# A helical minibinder against a decapod MD-2-related protein

The target was an MD-2-related lipid-recognition domain-containing protein from Decapoda, and the sequence used may represent one domain of it. Its site combined a largely hydrophobic stretch of strands with neighbouring loops that carried both nonpolar and polar side chains.

Target sequence: MAKVLFFLLSAAALAHAANIKDCGSKDATVDLANIVVTGCTSSSARCVFEKGKLASISLPFTPKFQTKRVKAQVHGVIHQMSVPFMLQNPNGCVHSGLQCPLNAGEKYTYTASLPVRNIYPSIELDVKWELLDENKKTLVCILIPVKLK

The starting design was a minibinder of 93 residues: NLKKFKKGFKKIIKKESAKLWEAEDADDVHKLAVKFLTSVTKLFEKYYTPKVANTFDHMLEMFDIFLKYFKNDKEKFDELLKLKKKFKKVKDN

The predicted pose of the binder on its target:
């Protein structure tokens, strides 16, 4: 009983670390258990982004179809308002760990960083991170619950 | 009114609120916040309909985020509070 319960709890904890969620990754399978984000732990509901530091993401996924190009876009979701955040590098095919075109069924890992500026308010929000294909269709969508400190 | 409200709100969010992420200092935050909240207030004054009441309430919460941000700057706080009072009157019309 204890070993089975421990095994089930361990699997659940890995899948739900910091409550990162898939928000519509229709054209890819996202490896939620292996997403790495700054300040995320299994013991907290929100990833802590410290003002004045960088926040990084490592996002493993497997596209279902050949994907020629990848564009990244980010929104801060505050009280149901999705406020676009301007990425310095929205081109997912350059300096983000991807070599385009992406082959269907192969695993890739997208990486990027955001500066967390000292001027930001100390609030809670969701960070919506999307990867779009060449047709502007959603390849990957994740929601990262964040607390700015 | 709803269709025009939605188009105008999306434009304000895209062009004005996004600039807040790139603010350089507190004076810049204040200037951008006043511009954004003023644009939102004018949009609600022109196109308010009961169908956007939830958005109205969320904007009141946005005002409160900025008021808290400037709680120790009386001049900036008072300006934002005056704008919040104008915004609240939209429902009276």
């Amino acid at each position: 009983m204890a070993k089975v319960l421990f095994f089930l709890l361990s699997a659940a904890a890995l899948a739900h670390a910091a409550n990162i969620k898939d928000c519509g990754s229709k054209d890819a399978t996202v490896d939620l258990a292996n997403i790495v984000v700054t300040g995320c732990t299994s013991s907290s509901a929100r990833c802590v982004f410290e003002k004045g530091k960088l926040a990084s993401i490592s996002l493993p996924f497997t596209p279902k179809f050949q994907t020629k190009r990848v564009k990244a876009q980010v929104h801060g979701v505050i009280h149901q308002m999705s406020v676009p955040f301007m990425l310095q590098n929205p081109n997912g095919c350059v300096h983000s760990g991807l070599q385009c075109p992406l082959n269907a069924g192969e695993k890739y890992t997208y990486t990027a960083s955001l500066p967390v500026r000292n001027i930001y308010p100390s609030i809670e929000l969701d960070v919506k991170w999307e990867l779009l294909d060449e047709n502007k269709k959603t390849l990957v969508c994740i929601l990262i619950p964040v607390k700015l400190k | 009114n709803l269709k025009k409200f939605k188009k105008g709100f999306k434009k304000i969010i895209k062009k004005e609120s996004a600039k807040l992420w790139e603010a350089e200092d507190a004076d810049d935050v204040h200037k951008l916040a006043v511009k954004f909240l003023t644009s939102v207030t004018k949009l609600f004054e022109k196109y308010y309909t009961p169908k956007v009441a939830n958005t109205f309430d969320h904007m009141l919460e946005m005002f409160d985020i900025f008021l808290k941000y400037f709680k120790n700057d009386k001049e900036k706080f008072d300006e934002l509070l005056k704008l919040k009072k104008k915004f609240k009157k939209v429902k009276d019309n």

Every effect on binding described here was predicted by computation, as was every structure, and none was measured.

In the starting model, binder helix 1 lay along the target segment from M81 to F85, with binder W21 also reaching target Y120 and L125. Helix 2 placed V29 against target I119. Helix 3 ran from target H79, Q80 and M81 to the target loop holding I119, P121 and I123. Each variant was made from, and compared with, the best design up to that point, called the template.

## Around the target's M81–P84 strand

The first variant combined I13→V in helix 1 with D25→I in the loop after it, and ranked far worse than the template. Binder I13 had only grazed target M81 through P84, and binder D25 had just reached target I119. The variant could not be placed reliably on the target, so its new contacts were unknown. Either the shorter side chain at 13 or the loss of a charged loop residue could have been responsible.

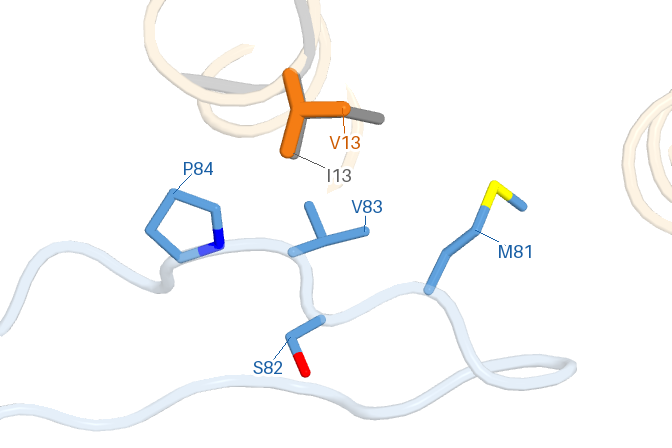
Binder I13→V is overlaid on the template's pose beside target M81, S82, V83 and P84, with the old side chain gray, the new one orange and target residues blue. The close-ups each come from a single predicted structure, whose polar contacts are dashed; some don't hold up in repeat predictions, and the text doesn't count them.

With D25→A and M62→V together, computed binding went down sharply. Binder M62, in helix 3, had rested against target M81, whereas D25 sat at the fringe of the site. No dependable model of the complex emerged. Valine is shorter than methionine and less suited to a helix, so it may have left a gap, but its effect could not be separated from that of the loop substitution.

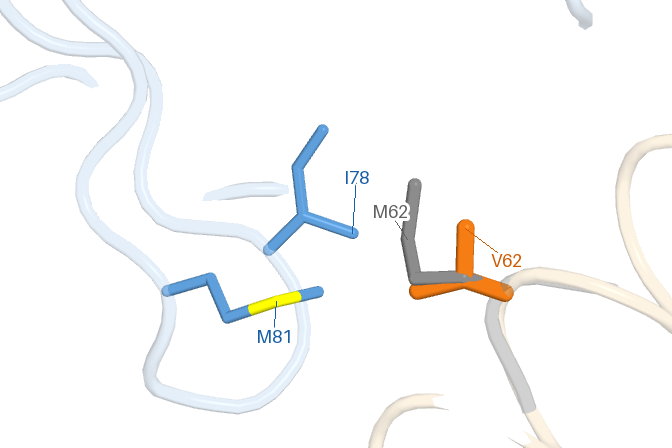
Binder M62→V is overlaid on the template's pose near target I78 and M81.

Pairing I13→L with H58→Y made the modelled interaction weaker. In the template, H58 of helix 3 lay against target H79 and Q80, and binder I13 skimmed the adjoining strand. The variant's position on the target was uncertain. Leucine changes the branching of the side chain and tyrosine adds bulk, and either might have disturbed the fit.

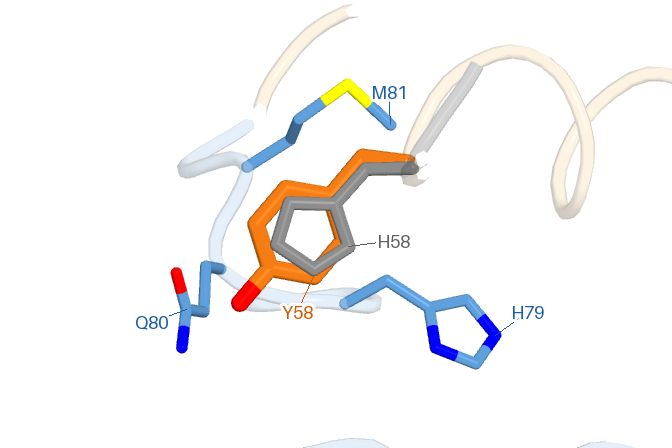
Binder H58→Y is superimposed on the template's pose with target H79, Q80 and M81.

The single substitution A18→V in helix 1 ranked worse. The alanine's methyl group had sat against the ring of target P84, and with valine there was no trustworthy bound arrangement. A plausible reading is that the helix passed too close to the proline to accommodate a branched side chain.

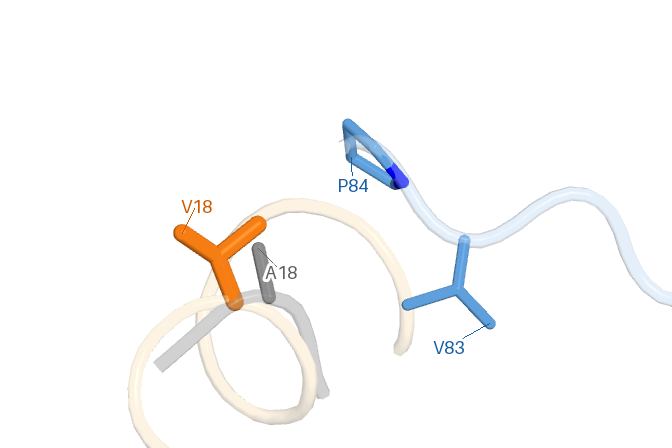
Binder A18→V is shown with target V83 and P84.

## The flanks at target H79 and I119

E61→Y, in helix 3, left computed binding about the same, and the starting design remained the template. The glutamate had both touched target H79 and formed a hydrogen bond with it, while tyrosine kept only the packing. Elsewhere, binder H58 gained contact with target M81, and binder W21 lost target L125. The hydrogen bond therefore seemed dispensable, or at least easy to compensate for.

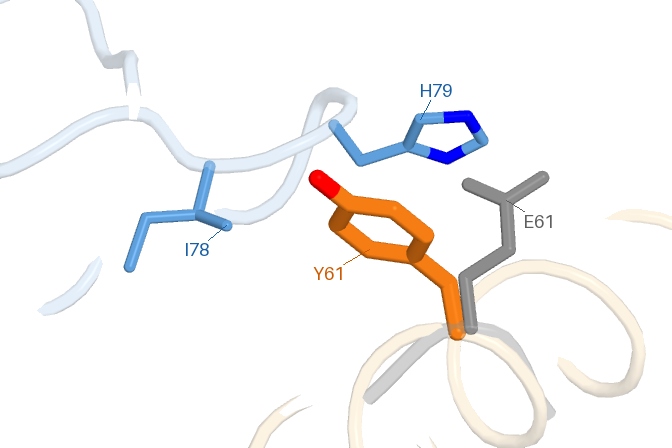
Binder E61→Y is shown next to target I78 and H79.

V29→D, in helix 2, was expected to hurt binding greatly. Valine had made a nonpolar contact with target I119, and the aspartate variant could not be docked with confidence. A carboxylate pressed against an isoleucine gives up water without gaining a polar partner, which probably contributed to the loss.

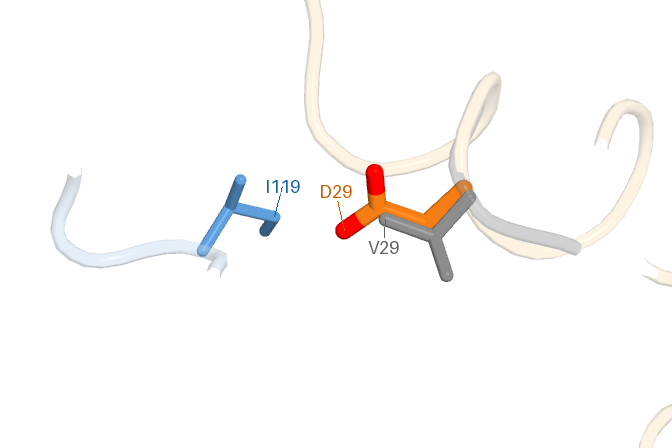
Binder V29→D is laid onto the template's pose beside target I119.

When D25→V was made alone, the modelled interaction got weaker. The aspartate's marginal contact with target I119 did not explain this, and the variant gave no reliable complex to inspect. Isoleucine, alanine and valine at this position had now all appeared in poorer variants, although only valine was tested in isolation. Aspartate often stabilizes turns and the starts of helices, so it may have served the shape of the binder's own loop.

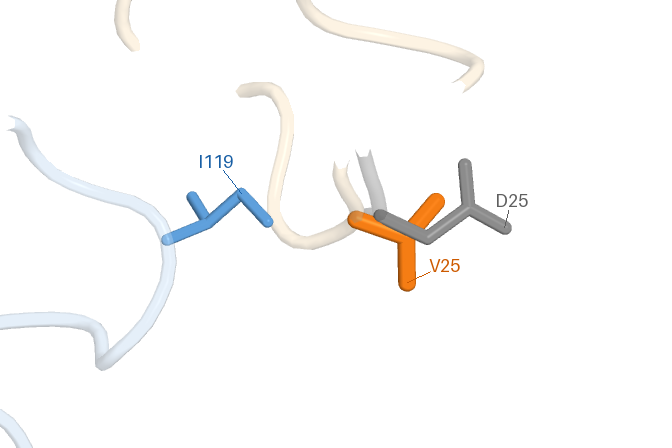
Binder D25→V is overlaid on the template's pose near target I119.

Computed binding went up with E61→K, and this variant became the template. Lysine lay against target H79 without the glutamate's hydrogen bond. Binder I13 now packed against target M81, while binder W21 lost target L125. Tyrosine had also removed the negative charge but brought no gain, so the benefit may have come from lysine's positive charge or its long, flexible chain.

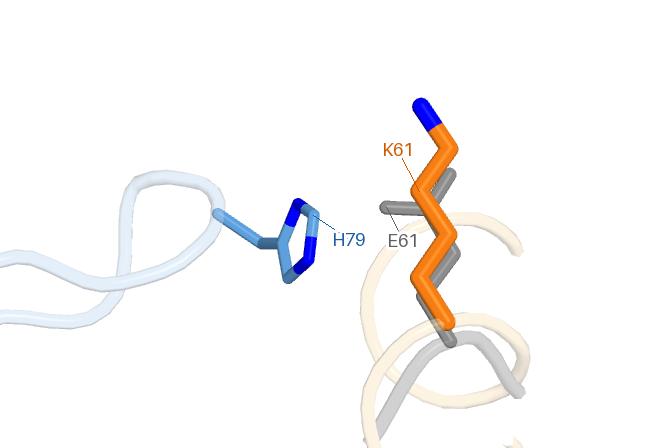
Binder E61→K is shown with target H79.

H58→Y, now made alone on the template carrying K61, ranked worse. Tyrosine met target H79 and Q80 just as histidine had, but the contact between binder I13 and target M81 disappeared. The larger ring may have shifted the binder enough to loosen helix 1. This agreed with the earlier double variant containing H58→Y, though it left the effect of I13→L unresolved.

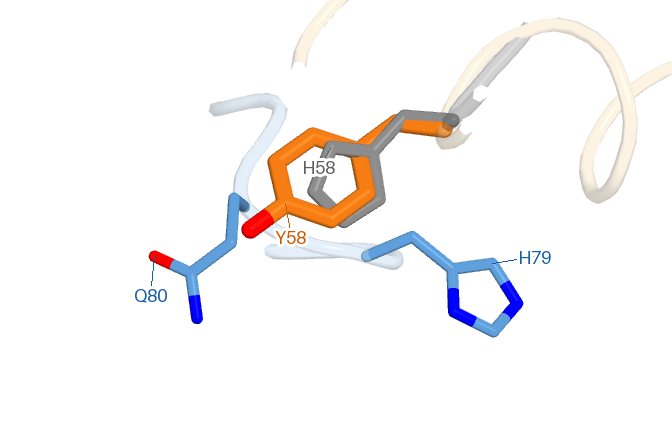
Binder H58→Y is shown beside target H79 and Q80.

## Helix 1 over target V83, P84 and F85

With K14→D, the modelled interaction got much stronger, and the substitution was carried forward alongside K61. Both lysine and aspartate only brushed target P84, so direct contacts did not account for the gain. Position 14 lay in a lysine-rich stretch of helix 1. Reversing its charge might have eased repulsion within the binder or improved longer-range electrostatics with the target.

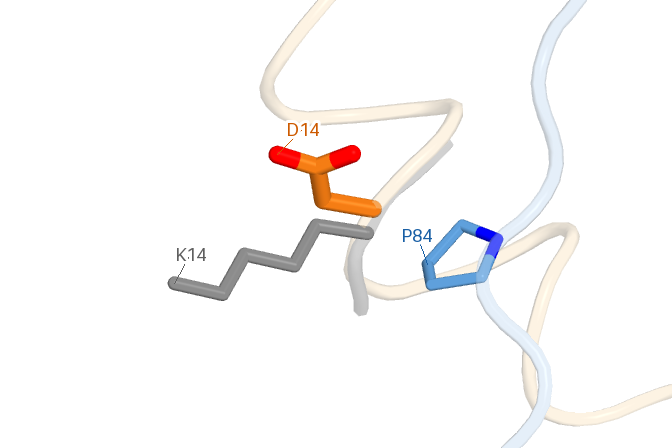
Binder K14→D is shown near target P84.

Changing the same position again, by D14→L, sent computed binding steeply down. Leucine made the same glancing contact with target P84, so again the contacts offered no explanation. If removing lysine had been all that mattered, a neutral residue that favors helices should have kept much of the benefit. The result suggested that aspartate itself contributed, perhaps through its negative charge.

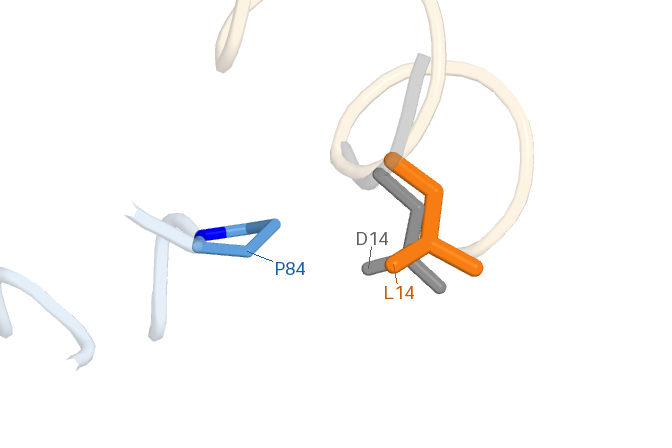
Binder D14→L is shown near target P84.

The W21→L variant ranked far below the template. The tryptophan had been nestled among target I78, V83, F85 and Y120 and had donated a hydrogen bond to the backbone of target P84. Its own backbone had bonded to target R117 and Y120. Leucine still touched target V83, F85 and Y120 and kept the bond to R117, but it lost I78 and the bonds to P84 and Y120. Hydrophobic character alone was apparently insufficient, since leucine has neither the broad surface of an indole ring nor its NH donor.

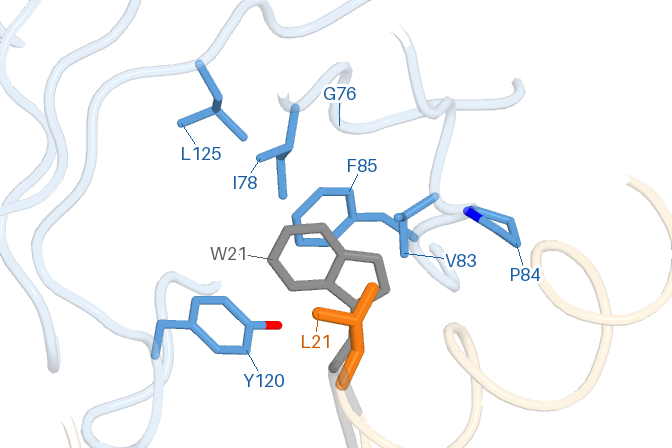
Binder W21→L is shown among target G76, I78, V83, P84, F85, Y120 and L125.

S17→Y, one helical turn from binder W21, made the modelled interaction much weaker. Serine had scarcely reached target V83, whereas tyrosine packed against both M81 and V83 of the target. However, binder I13 lost its contact with target V83, and W21 lost its hydrogen bonds to target P84 and Y120. The bulky ring probably acted as a wedge, gaining contacts of its own at the expense of its neighbours.

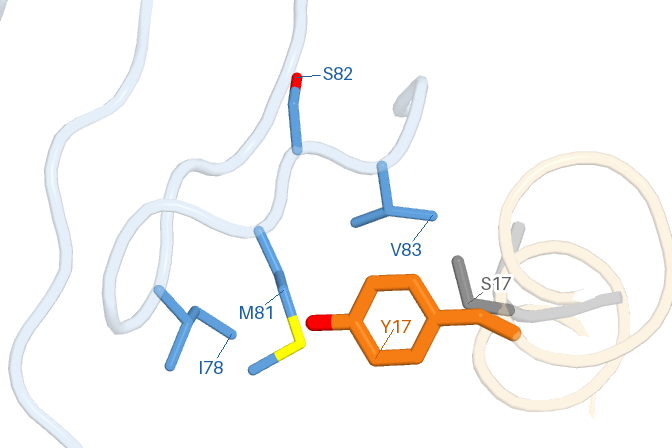
Binder S17→Y is shown with target I78, M81, S82 and V83.

## Helices 1 and 3 on either side of target M81

Together, S17→A and M62→I were expected to help binding, and both entered the template. Alanine settled against target V83, which serine had only skimmed. Isoleucine kept the contacts that methionine had made with target I78, H79 and M81. Packing around target M81 was also rearranged, as binder F36 of helix 2 came into contact while binder F9 and M59 dropped out.

Alanine favors helices and offers a small nonpolar surface, which would suit a space too tight for tyrosine. Isoleucine retains more bulk than the valine tried earlier at position 62. Neither substitution was tested alone, however, so the gain belonged to the pair.

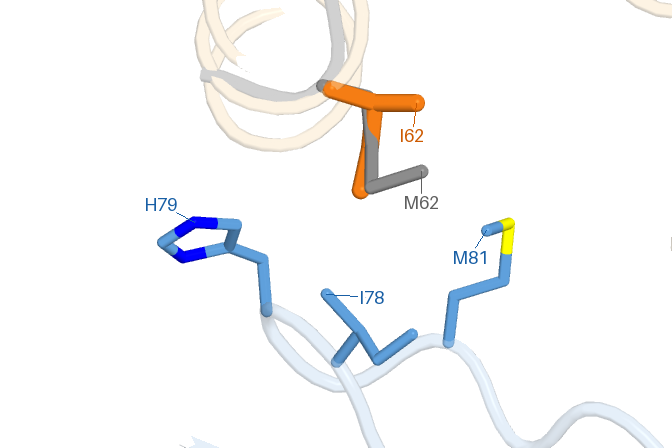
Binder M62→I is shown with target I78, H79 and M81.

## Around target F85 and the R117–I123 loop

E22→Y, at the end of helix 1, ranked about level with the template and was not kept. Glutamate had been in only slight contact with target R117. Tyrosine lay against target F85 and formed a hydrogen bond to the backbone of target M86, while binder Y69 stopped packing against target I119. The gains and the loss may have offset each other.

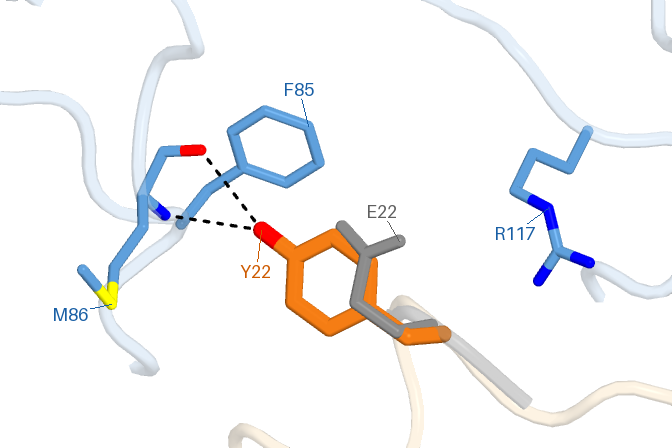
Binder E22→Y is shown with target F85, M86 and R117.

Computed binding was essentially unchanged by E22→F, so the template retained glutamate. Where glutamate had just grazed target R117, phenylalanine packed against target F85 and M86, and its backbone formed a hydrogen bond with R117. Both aromatic residues had thus added local contacts without a clear benefit, which suggested that this edge of the site tolerated a ring but had little need of one.

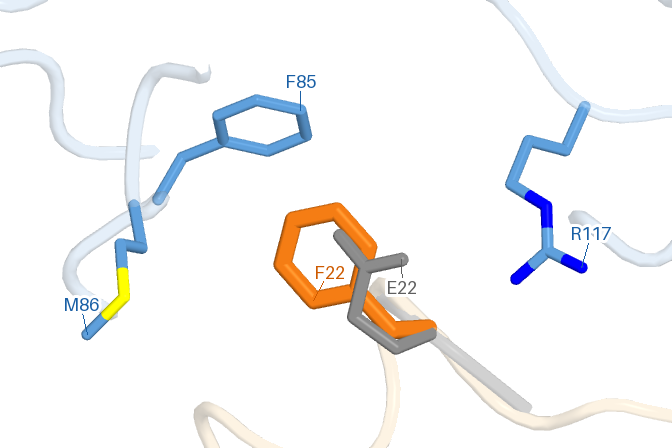
Binder E22→F is shown beside target F85, M86 and R117.

A variant carrying W21→Q and I65→Y ranked far worse. In the template, binder W21 contacted target G76, V83, F85 and Y120 and made its hydrogen bonds to target P84 and Y120. Binder I65, in helix 3, rested on target P121 and I123. The variant had no credible placement on the target. Given the result with W21→L, losing the indole was a likely cause, but crowding by tyrosine at 65 could not be excluded.

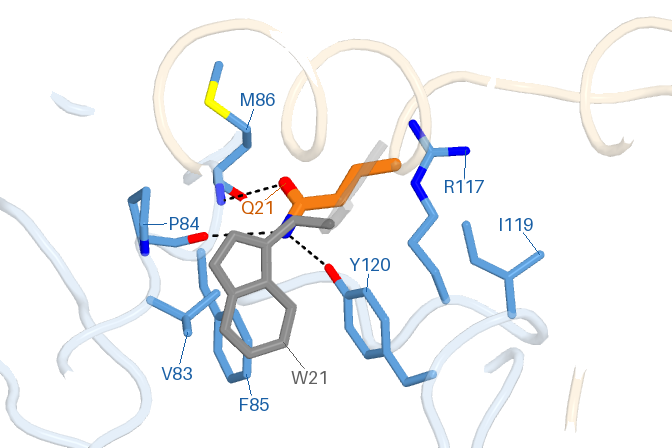
Binder W21→Q is shown among target V83, P84, F85, M86, R117, I119 and Y120.

## The whole interface

The best design overall carried K14→D, S17→A, E61→K and M62→I. It ranked far better than the starting design, and its interface was predicted with confidence.

Final sequence: NLKKFKKGFKKIIDKEAAKLWEAEDADDVHKLAVKFLTSVTKLFEKYYTPKVANTFDHMLKIFDIFLKYFKNDKEKFDELLKLKKKFKKVKDN

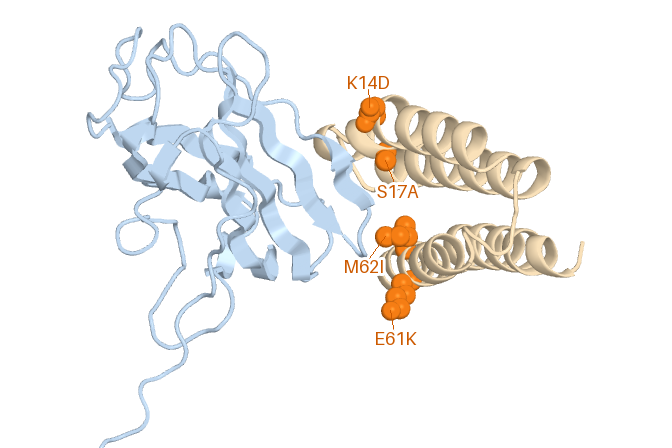
The final complex is shown with the target pale blue, the binder pale orange and the side chains that differ from the start as orange spheres.

The predictions favored a binder that covered the target's hydrophobic strand closely. Tryptophan at binder position 21 appeared to be the anchor, combining broad packing around target V83, F85 and Y120 with a hydrogen bond to the backbone of target P84. Alanines at binder positions 17 and 18 suited the close approach to target V83 and P84, while the nonpolar binder residues I13, F36 and I62 surrounded target M81.

On one flank, the models preferred histidine to tyrosine at binder position 58, and lysine at 61, both against target H79. On the other, binder I65 and Y69 covered the target loop containing I119, P121 and I123, although neither was varied alone. Aspartate was strongly favored at binder position 14 despite making little contact, whereas position 22 accepted glutamate or an aromatic ring about equally.

The changes to avoid in the binder, according to the predictions, were a smaller side chain at 21, added bulk at 17, 18 or 58, a negative charge at 29 facing target I119, and hydrophobic replacements for the aspartates at 14 and 25.